The starting design is a nanobody (VHH) modelled against a virion protein from Gammaproteobacteria, with CDR3 making most of the contacts. All the structures and binding effects here come from computation, with nothing measured.

Target sequence: MTLNSSQPRGLRNNNPGNLRGSDAFKWQGEMGRDNKDFVVFDTPENGLRALARILQTYRNRYGLNTIEGVLSRYAPPSENNTESYIKHAVRAMGLSRHTPLTGQDYPRLMAVIVAHENGQQPFSLAQLTEGYKRGFV

Starting nanobody: QVQLVETGGGLVQAGGSLRLSCATSGFISRANFSGWYRQAPGKERELVASIFRSGSTLYADSVKGRFTISRDNAKNTISLEMNSLKPDDTAVYYCNIYRYGRTLDDNWGQGTQVTVSS

A model of the two together, with the target as the first chain:
């Protein structure tokens, strides 16, 4: 059995952010949920769009515009992984965890999230930027 | 699912104090974000103060040094202590919490009016 076992769950689901489902709405391109209640998207582009839309909502509705603020909500601590996630983003992006993010930072933050969630980051900057543009702008 | 009720709003003279409270129907100790927002007529809702599960706090620049957010896990409440109130603090104040990551699901209260007279 080697087919789907070579890809992480998020990449198999076209859900590179490992987004959870919502009872309040369906995401564009949402086909269903897997057995752990993670969304299954029809395309990876819609999965990236949804990831960008979550980050836009965090900034615009909740005032979360730093690595620490975003990731503390995105991957909240049960004390075991949030700090590691924050440190990963700080290192990868070259930003303080308290620096307000600009528009150009969001595709790179998306890349960090994809890498952290899946153990790999297969998307080009152009693909991440397109997802950002469709979900965030 | 979680219901929130804000209390403690009212009319107060400038320089006065109020303490807002947000009672929740769920375990606040499991909320990863708890915050107070406000919205004045004709303006967008803005973050006033937040407290994360870690105990870290953030404040809007306009309220730093005057407002204090706290949470009481045993009573399932989030509080905002507001001192040195100014007319510009007049708004409807809302509490907000969320429990799970990787989603947009959250909970808002109905709001409580704070009016600061000069």
């Amino acid at each position: 059995m080697t087919l789907n076992s070579s890809q992480p769950r998020g990449l198999r689901n076209n859900n590179p952010g490992n987004l959870r489902g919502s009872d309040a709405f369906k995401w564009q391109g949402e086909m269903g949920r897997d057995n752990k209640d993670f969304v299954v998207f029809d395309t990876p582009e819609n999965g990236l769009r949804a990831l960008a839309r979550i980050l836009q909502t965090y900034r615009n509705r909740y005032g979360l515009n730093t690595i620490e603020g975003v990731l503390s909500r995105y991957a909240p601590p049960s004390e075991n992984n949030t700090e590691s996630y924050i440190k990963h983003a700080v290192r990868a992006m070259g930003l303080s965890r308290h620096t307000p993010l600009t528009g150009q930072d969001y595709p790179r933050l998306m890349a960090v999230i994809v890498a952290h969630e899946n153990g790999q980051q297969p998307f080009s900057l152009a693909q991440l930027t397109e997802g950002y543009k469709r979900g965030f702008v | 699912q979680v219901q929130l009720v804000e209390t403690g709003g009212g009319l107060v003279q400038a320089g006065g104090s109020l303490r807002l409270s947000c009672a929740t129907s769920g375990f606040i100790s499991r909320a990863n974000f708890s915050g107070w927002y406000r919205q004045a007529p004709g303006k967008e809702r803005e973050l006033v103060a937040s407290i994360f599960r870690s105990g870290s706090t953030l404040y809007a620049d306009s309220v730093k040094g005057r407002f204090t957010i706290s949470r009481d896990n045993a009573k399932n409440t989030i509080s905002l202590e507001m001192n040195s109130l100014k007319p510009d603090d007049t708004a409807v104040y809302y509490c907000n919490i969320y429990r799970y990551g990787r989603t947009l699901d959250d909970n808002w209260g109905q709001g409580t009016q704070v009016t600061v007279s000069s």

Numbering is sequential along each chain, not an antibody scheme. In CDR3, Y98 lies against target R73, G101 and R102 hydrogen-bond to target R20, and R102 also reaches target N18, Y74 and E117. Next along, T103 bonds to target Y58, L104 sits among hydrophobic side chains, and D105 bonds to target S22. Binder D106 and framework residues Y37 and W108 gather around target Y62, while N32 in CDR1 touches target P76 and F52 in CDR2 touches target S72.

Each mutation is made in the best design so far, which I'll call the template, and compared with it.

Given L104Q in CDR3, the model would expect diminished binding. The leucine nestles among target F25, W27, I54, T57 and Y58, whereas the glutamine mutant has no reliable docked position. A polar amide is presumably a poor match for this largely greasy patch. The starting design remains the template.

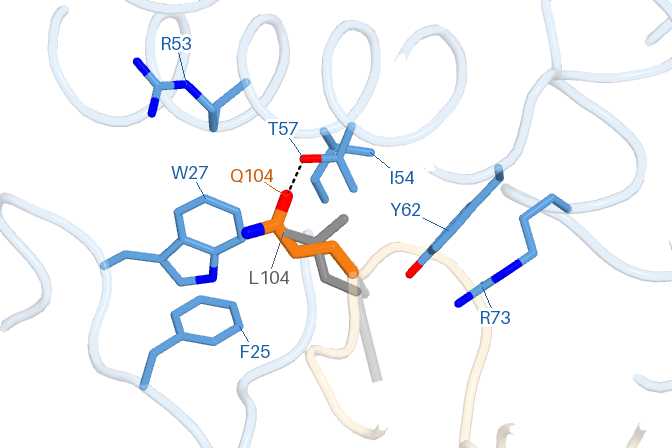
L104Q near target F25, W27, I54 and T57, with the old side chain gray, the new one orange and target residues blue. Each close-up shows one of several predicted models, with close polar atoms joined by dashes; some don't hold up in repeat predictions, and the text doesn't count them.

If Y98H is made in CDR3, binding is predicted to be far better. Tyrosine only leans on target R73. Histidine keeps that contact, touches P77 and hydrogen-bonds to the backbone of R73 and A75. Binder N32 also gains bonds to target T82 and the S72 backbone. The smaller ring, with its polar nitrogens, seems to fit where a helix gives way to a loop and backbone groups are available. This mutant becomes the template.

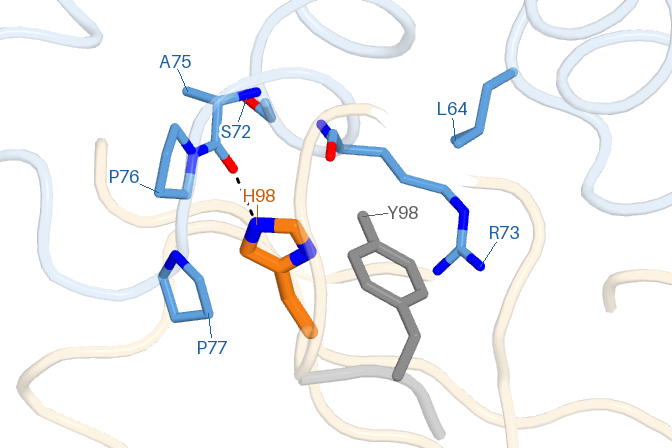
Y98H with target S72, R73, A75 and P77.

Relative to the new template, H98N is predicted to bind worse. Asparagine still touches target R73 but loses both backbone bonds and the P77 contact, and binder N32 lets go of target T82. New bonds from binder N96 and G101 apparently don't compensate. Being small and polar looks insufficient here, and the ring's reach and shape may matter too. H98 stays.

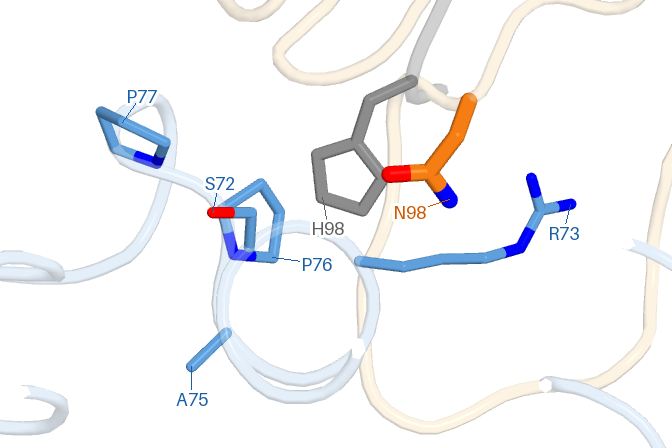
H98N with target R73, A75 and P77.

Once R102F is made in CDR3, the predicted interaction is badly undermined. In this template the arginine forms salt bridges with target E79 and E117, and backbone-to-backbone bonds with R20 and Y74. Phenylalanine loses all of these and touches target L19 and I54 instead. Binder H98 and T103 lose bonds too, which suggests that the arginine positions the surrounding loop as well as supplying charge. The mutation is dropped.

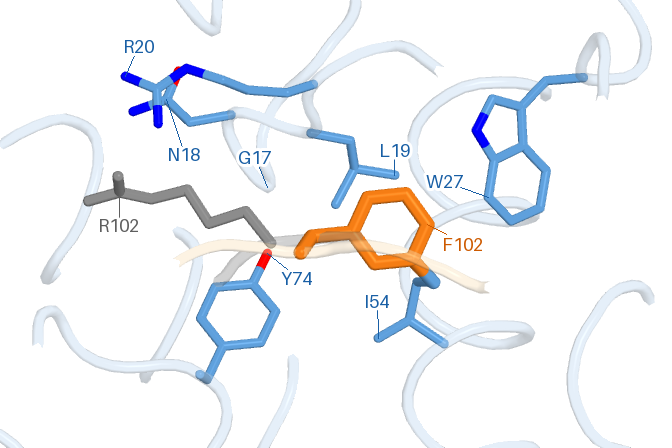
R102F with target N18, L19, R20, I54 and Y74.

With S54N in CDR2, the model expects greatly diminished binding. The serine hydrogen-bonds to target E68, while asparagine finds no lasting partner. The nanobody shifts on the target, and its N32 loses hold of target S72 and T82. A short hydroxyl may suit the spacing to that carboxylate better than a longer amide does. The template is unchanged.

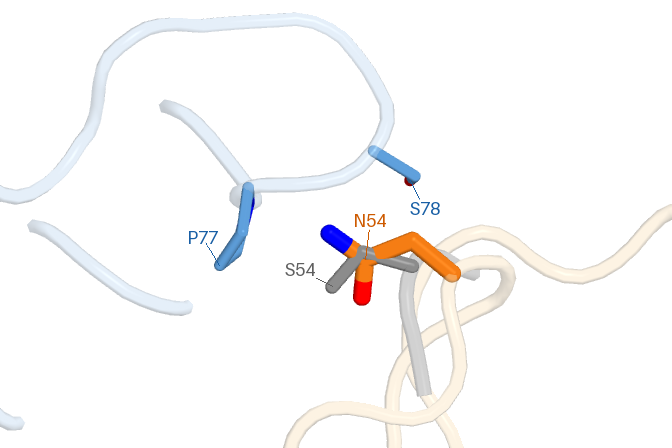
S54N near target P77 and S78, with the old binder laid onto the new pose.

Make T103S in CDR3, and binding is expected to be better. Both residues bond to target Y58 through their own backbone, so the contacts don't explain the gain. Removing the methyl group might let the loop settle more easily, but that is a guess. S103 joins H98 in the template.

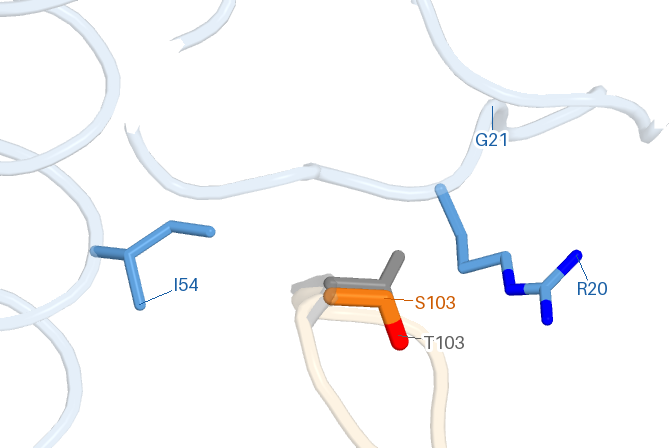
T103S with target R20, G21 and I54.

Against that template, R102Y is predicted to bind far worse. Tyrosine only rests against target R20, giving up the E117 salt bridge and the backbone pairing with R20 and Y74. As with phenylalanine, binder H98 loses target A75 and P77, and residue 103 loses target Y58. The mutation removes a positive charge from beside target R20, but any relief from repulsion seems small next to the losses. R102 stays.

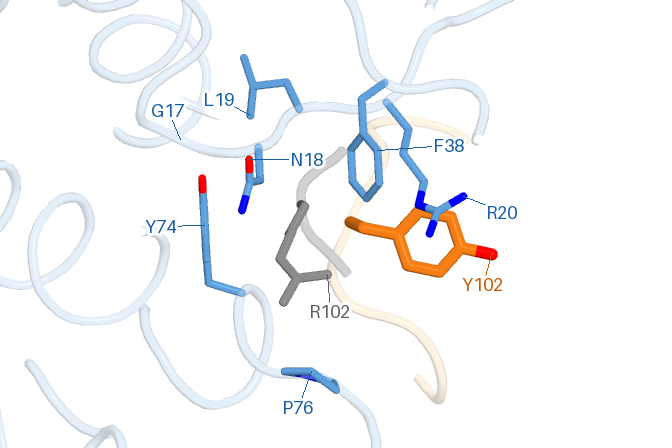
R102Y with target N18, R20, F38 and Y74.

After S54L in CDR2, the modelled interaction is severely weakened. Leucine cannot replace the serine's hydrogen bond to target E68 and makes no consistent contact of its own. Binder N32 again comes away from target S72. A polar and a hydrophobic replacement now give much the same result, which points to serine's small size and hydroxyl. The template keeps S54.

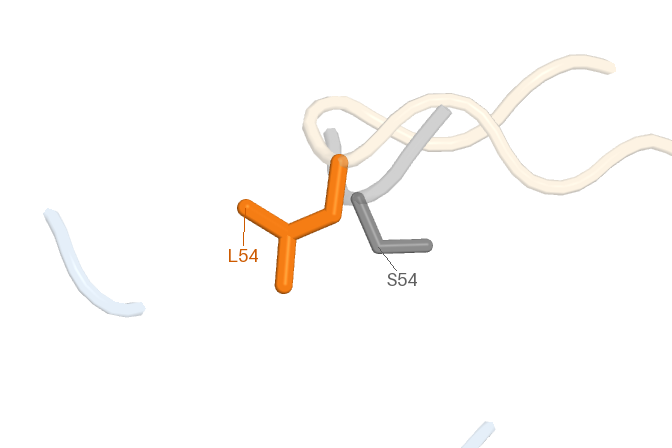
S54L, with the old binder laid onto the new pose and no target residue near enough to draw.

Given R102L, the model would expect much poorer binding. Leucine touches target L19 and Y74, but the salt bridge and backbone pairing disappear, and binder H98 and S103 lose the same bonds as before. Aromatic bulk therefore can't be the whole problem. The likelier reading is that this site needs a long, positively charged side chain that reaches target E117. The mutation is discarded.

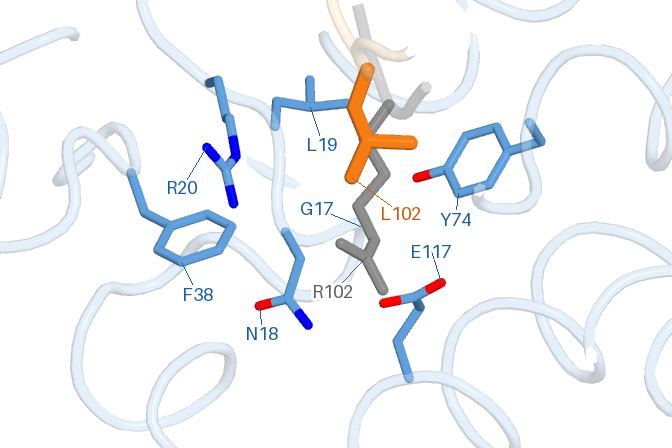
R102L with target N18, L19, Y74 and E117.

If G101S is made in CDR3, binding is predicted to be far poorer. The glycine only grazes target R20 and the stretch from R73 to P76, yet with serine the model can't place the nanobody with any confidence. There may be no room for a side chain, or the loop may need a backbone shape that glycine adopts most easily. G101 stays.

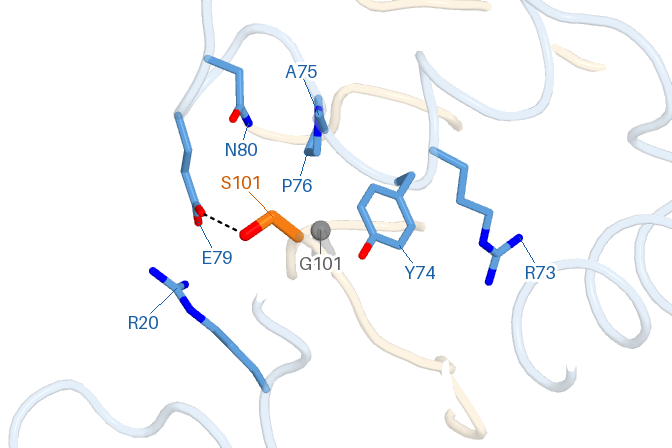
G101S with target R20, R73, Y74, A75 and P76.

Compared with the template, L104W is expected to bind far worse. Tryptophan still touches target F25, I54 and T57 and gains a bond from its backbone to Y62, but it loses W27 and Y58. Next door, binder D105 no longer rests against target S22. The large, rigid ring probably can't seat itself as leucine does, so being hydrophobic isn't enough. Leucine is kept.

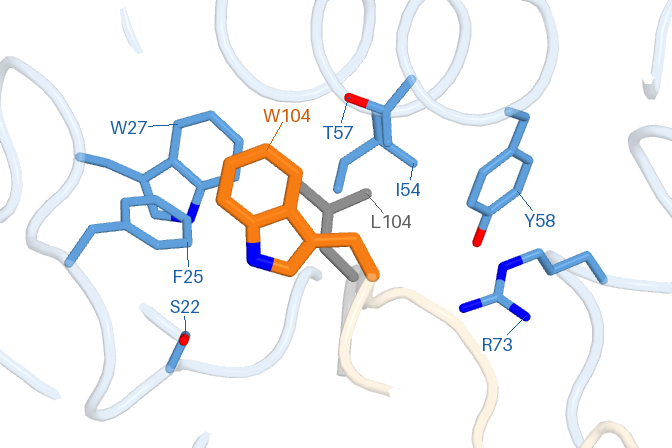
L104W with target F25, W27, I54, T57 and Y58.

Once G101A is made, the predicted interaction is heavily undermined. The glycine's light contacts again give way to a complex with no dependable arrangement. Alanine adds only a methyl group, so serine's hydroxyl is unlikely to be the cause of the earlier result. Tight space or backbone geometry would explain both. The template stands.

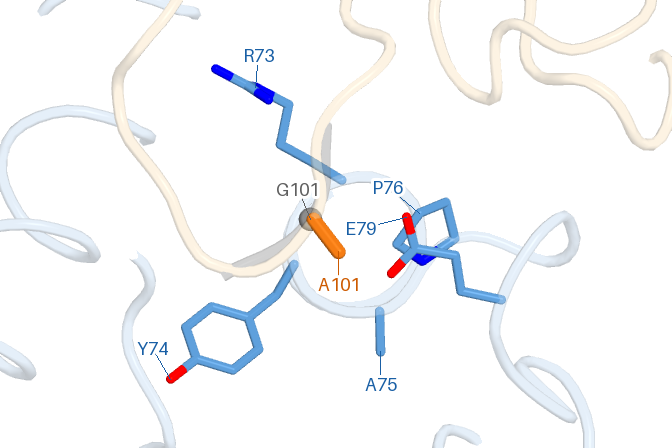
G101A with target R73, Y74, A75 and P76.

For D106N in CDR3, the model expects sharply diminished binding. The aspartate hydrogen-bonds to target Y62 and, in this template, forms a salt bridge with target R73. Asparagine remains against Y62 but makes neither bond, although other binder residues pick up bonds to both partners. Since the two side chains are nearly the same shape, the negative charge is probably what counts. D106 is retained.

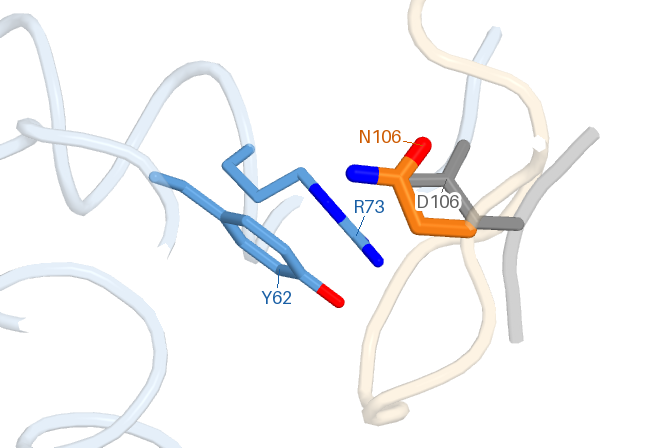
D106N with target Y62 and R73.

With L104R, binding is expected to be poorer. Arginine keeps contact with target F25 and W27, perhaps through its hydrocarbon stem, but loses I54, T57 and Y58. It also brings a positive charge close to the target's R53. Alongside glutamine and tryptophan, this suggests a patch that prefers a medium-sized, nonpolar side chain. L104 stays in the template.

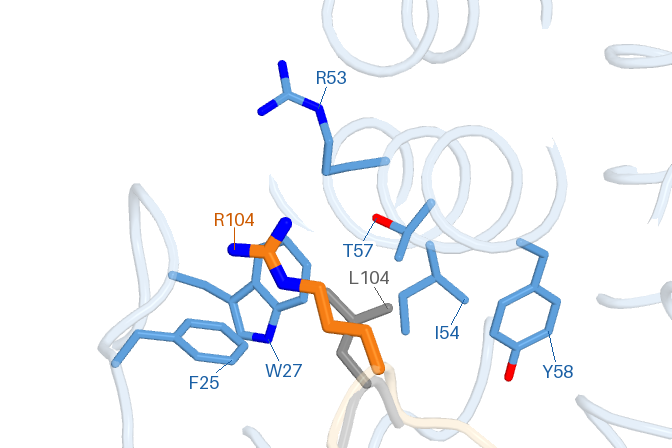
L104R with target F25, W27, R53 and I54.

Relative to the template, F33V in CDR1 is predicted to bind better. Phenylalanine only brushes target L64, S72 and R73, while the smaller valine sits firmly against S72 and R73. Binder Y37 gains a hydrogen bond to the target Y62 backbone, and binder N96 gains one to target R73. Trimming the ring may let this face of the nanobody settle more snugly. V33 is carried forward with H98 and S103.

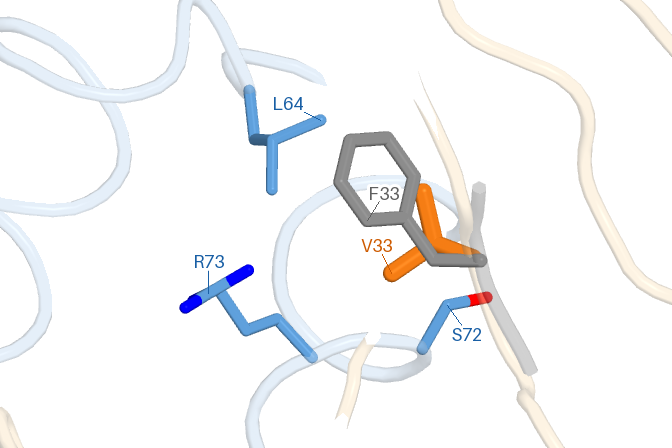
F33V with target L64, S72 and R73.

Once F52L is made in CDR2, the modelled interaction is much weaker. The ring spans target L64, E68, G69 and S72, and leucine covers only E68 and S72. The bonds just gained by binder Y37 and N96 vanish, as does the contact between binder W108 and target Y62. New polar contacts from binder S56 and D106 don't appear to make up for this. A broad, flat ring probably suits the helix surface at G69, which has no side chain in the way. F52 stays.

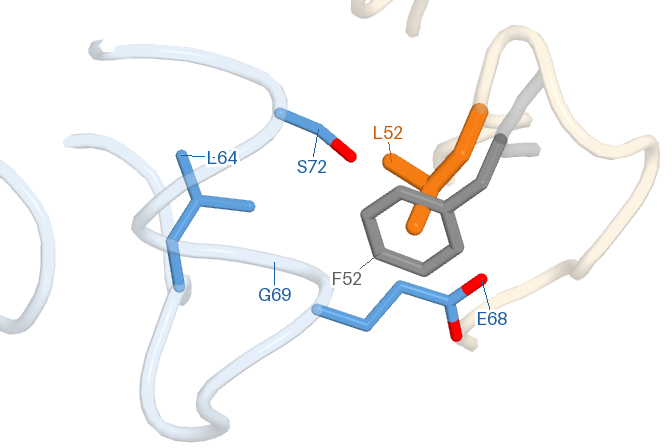
F52L with target L64, E68, G69 and S72.

Given V33L, the model would expect diminished binding. Leucine touches target S72 and R73 just as valine does, but binder N96 loses its bond to R73. That bond is also missing with phenylalanine, so a longer side chain here may disturb the arrangement around the target arginine. Valine is kept.

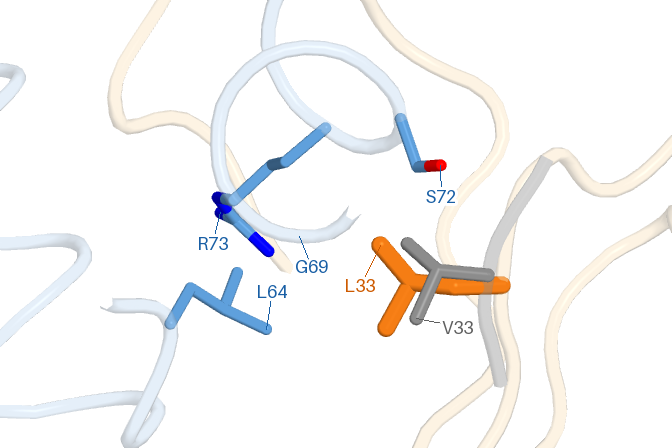
V33L with target L64, G69, S72 and R73.

The best design overall carries F33V, Y98H and T103S. It has a confidently modelled interface and is predicted to bind far better than the starting nanobody, with Y98H giving the largest step.

Final nanobody: QVQLVETGGGLVQAGGSLRLSCATSGFISRANVSGWYRQAPGKERELVASIFRSGSTLYADSVKGRFTISRDNAKNTISLEMNSLKPDDTAVYYCNIHRYGRSLDDNWGQGTQVTVSS

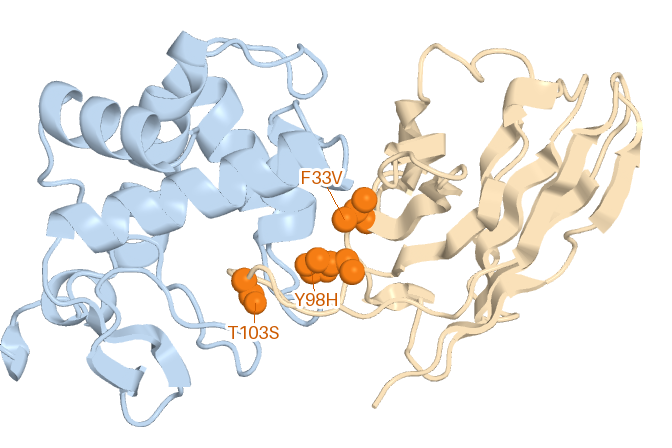
The final complex, with the target pale blue, the binder pale orange and the side chains that differ from the start as orange spheres.

For this target, the predictions favor a CDR3 with closely matched chemistry. That means histidine at 98 to bond with the target backbone at R73 and A75, glycine at 101, and arginine at 102 to reach target E117 while its backbone pairs with R20 and Y74. They also favor serine over threonine at 103, leucine at 104 for the patch around target F25, W27 and I54, and a negatively charged aspartate at 106 facing target Y62 and R73. Outside CDR3, they favor a compact valine at 33, an aromatic ring at 52 across the target's E68 to S72 helix, and a small hydroxyl at 54 for target E68.

The modelling argues against adding a side chain at 101, removing the charge at 102 or 106, putting a polar, charged or oversized residue at 104, enlarging 33 or 54, and giving up the ring at 52 or 98. Every predicted gain comes from a somewhat smaller side chain, but only at 33, 98 and 103, with the charged and hydrophobic anchors left intact.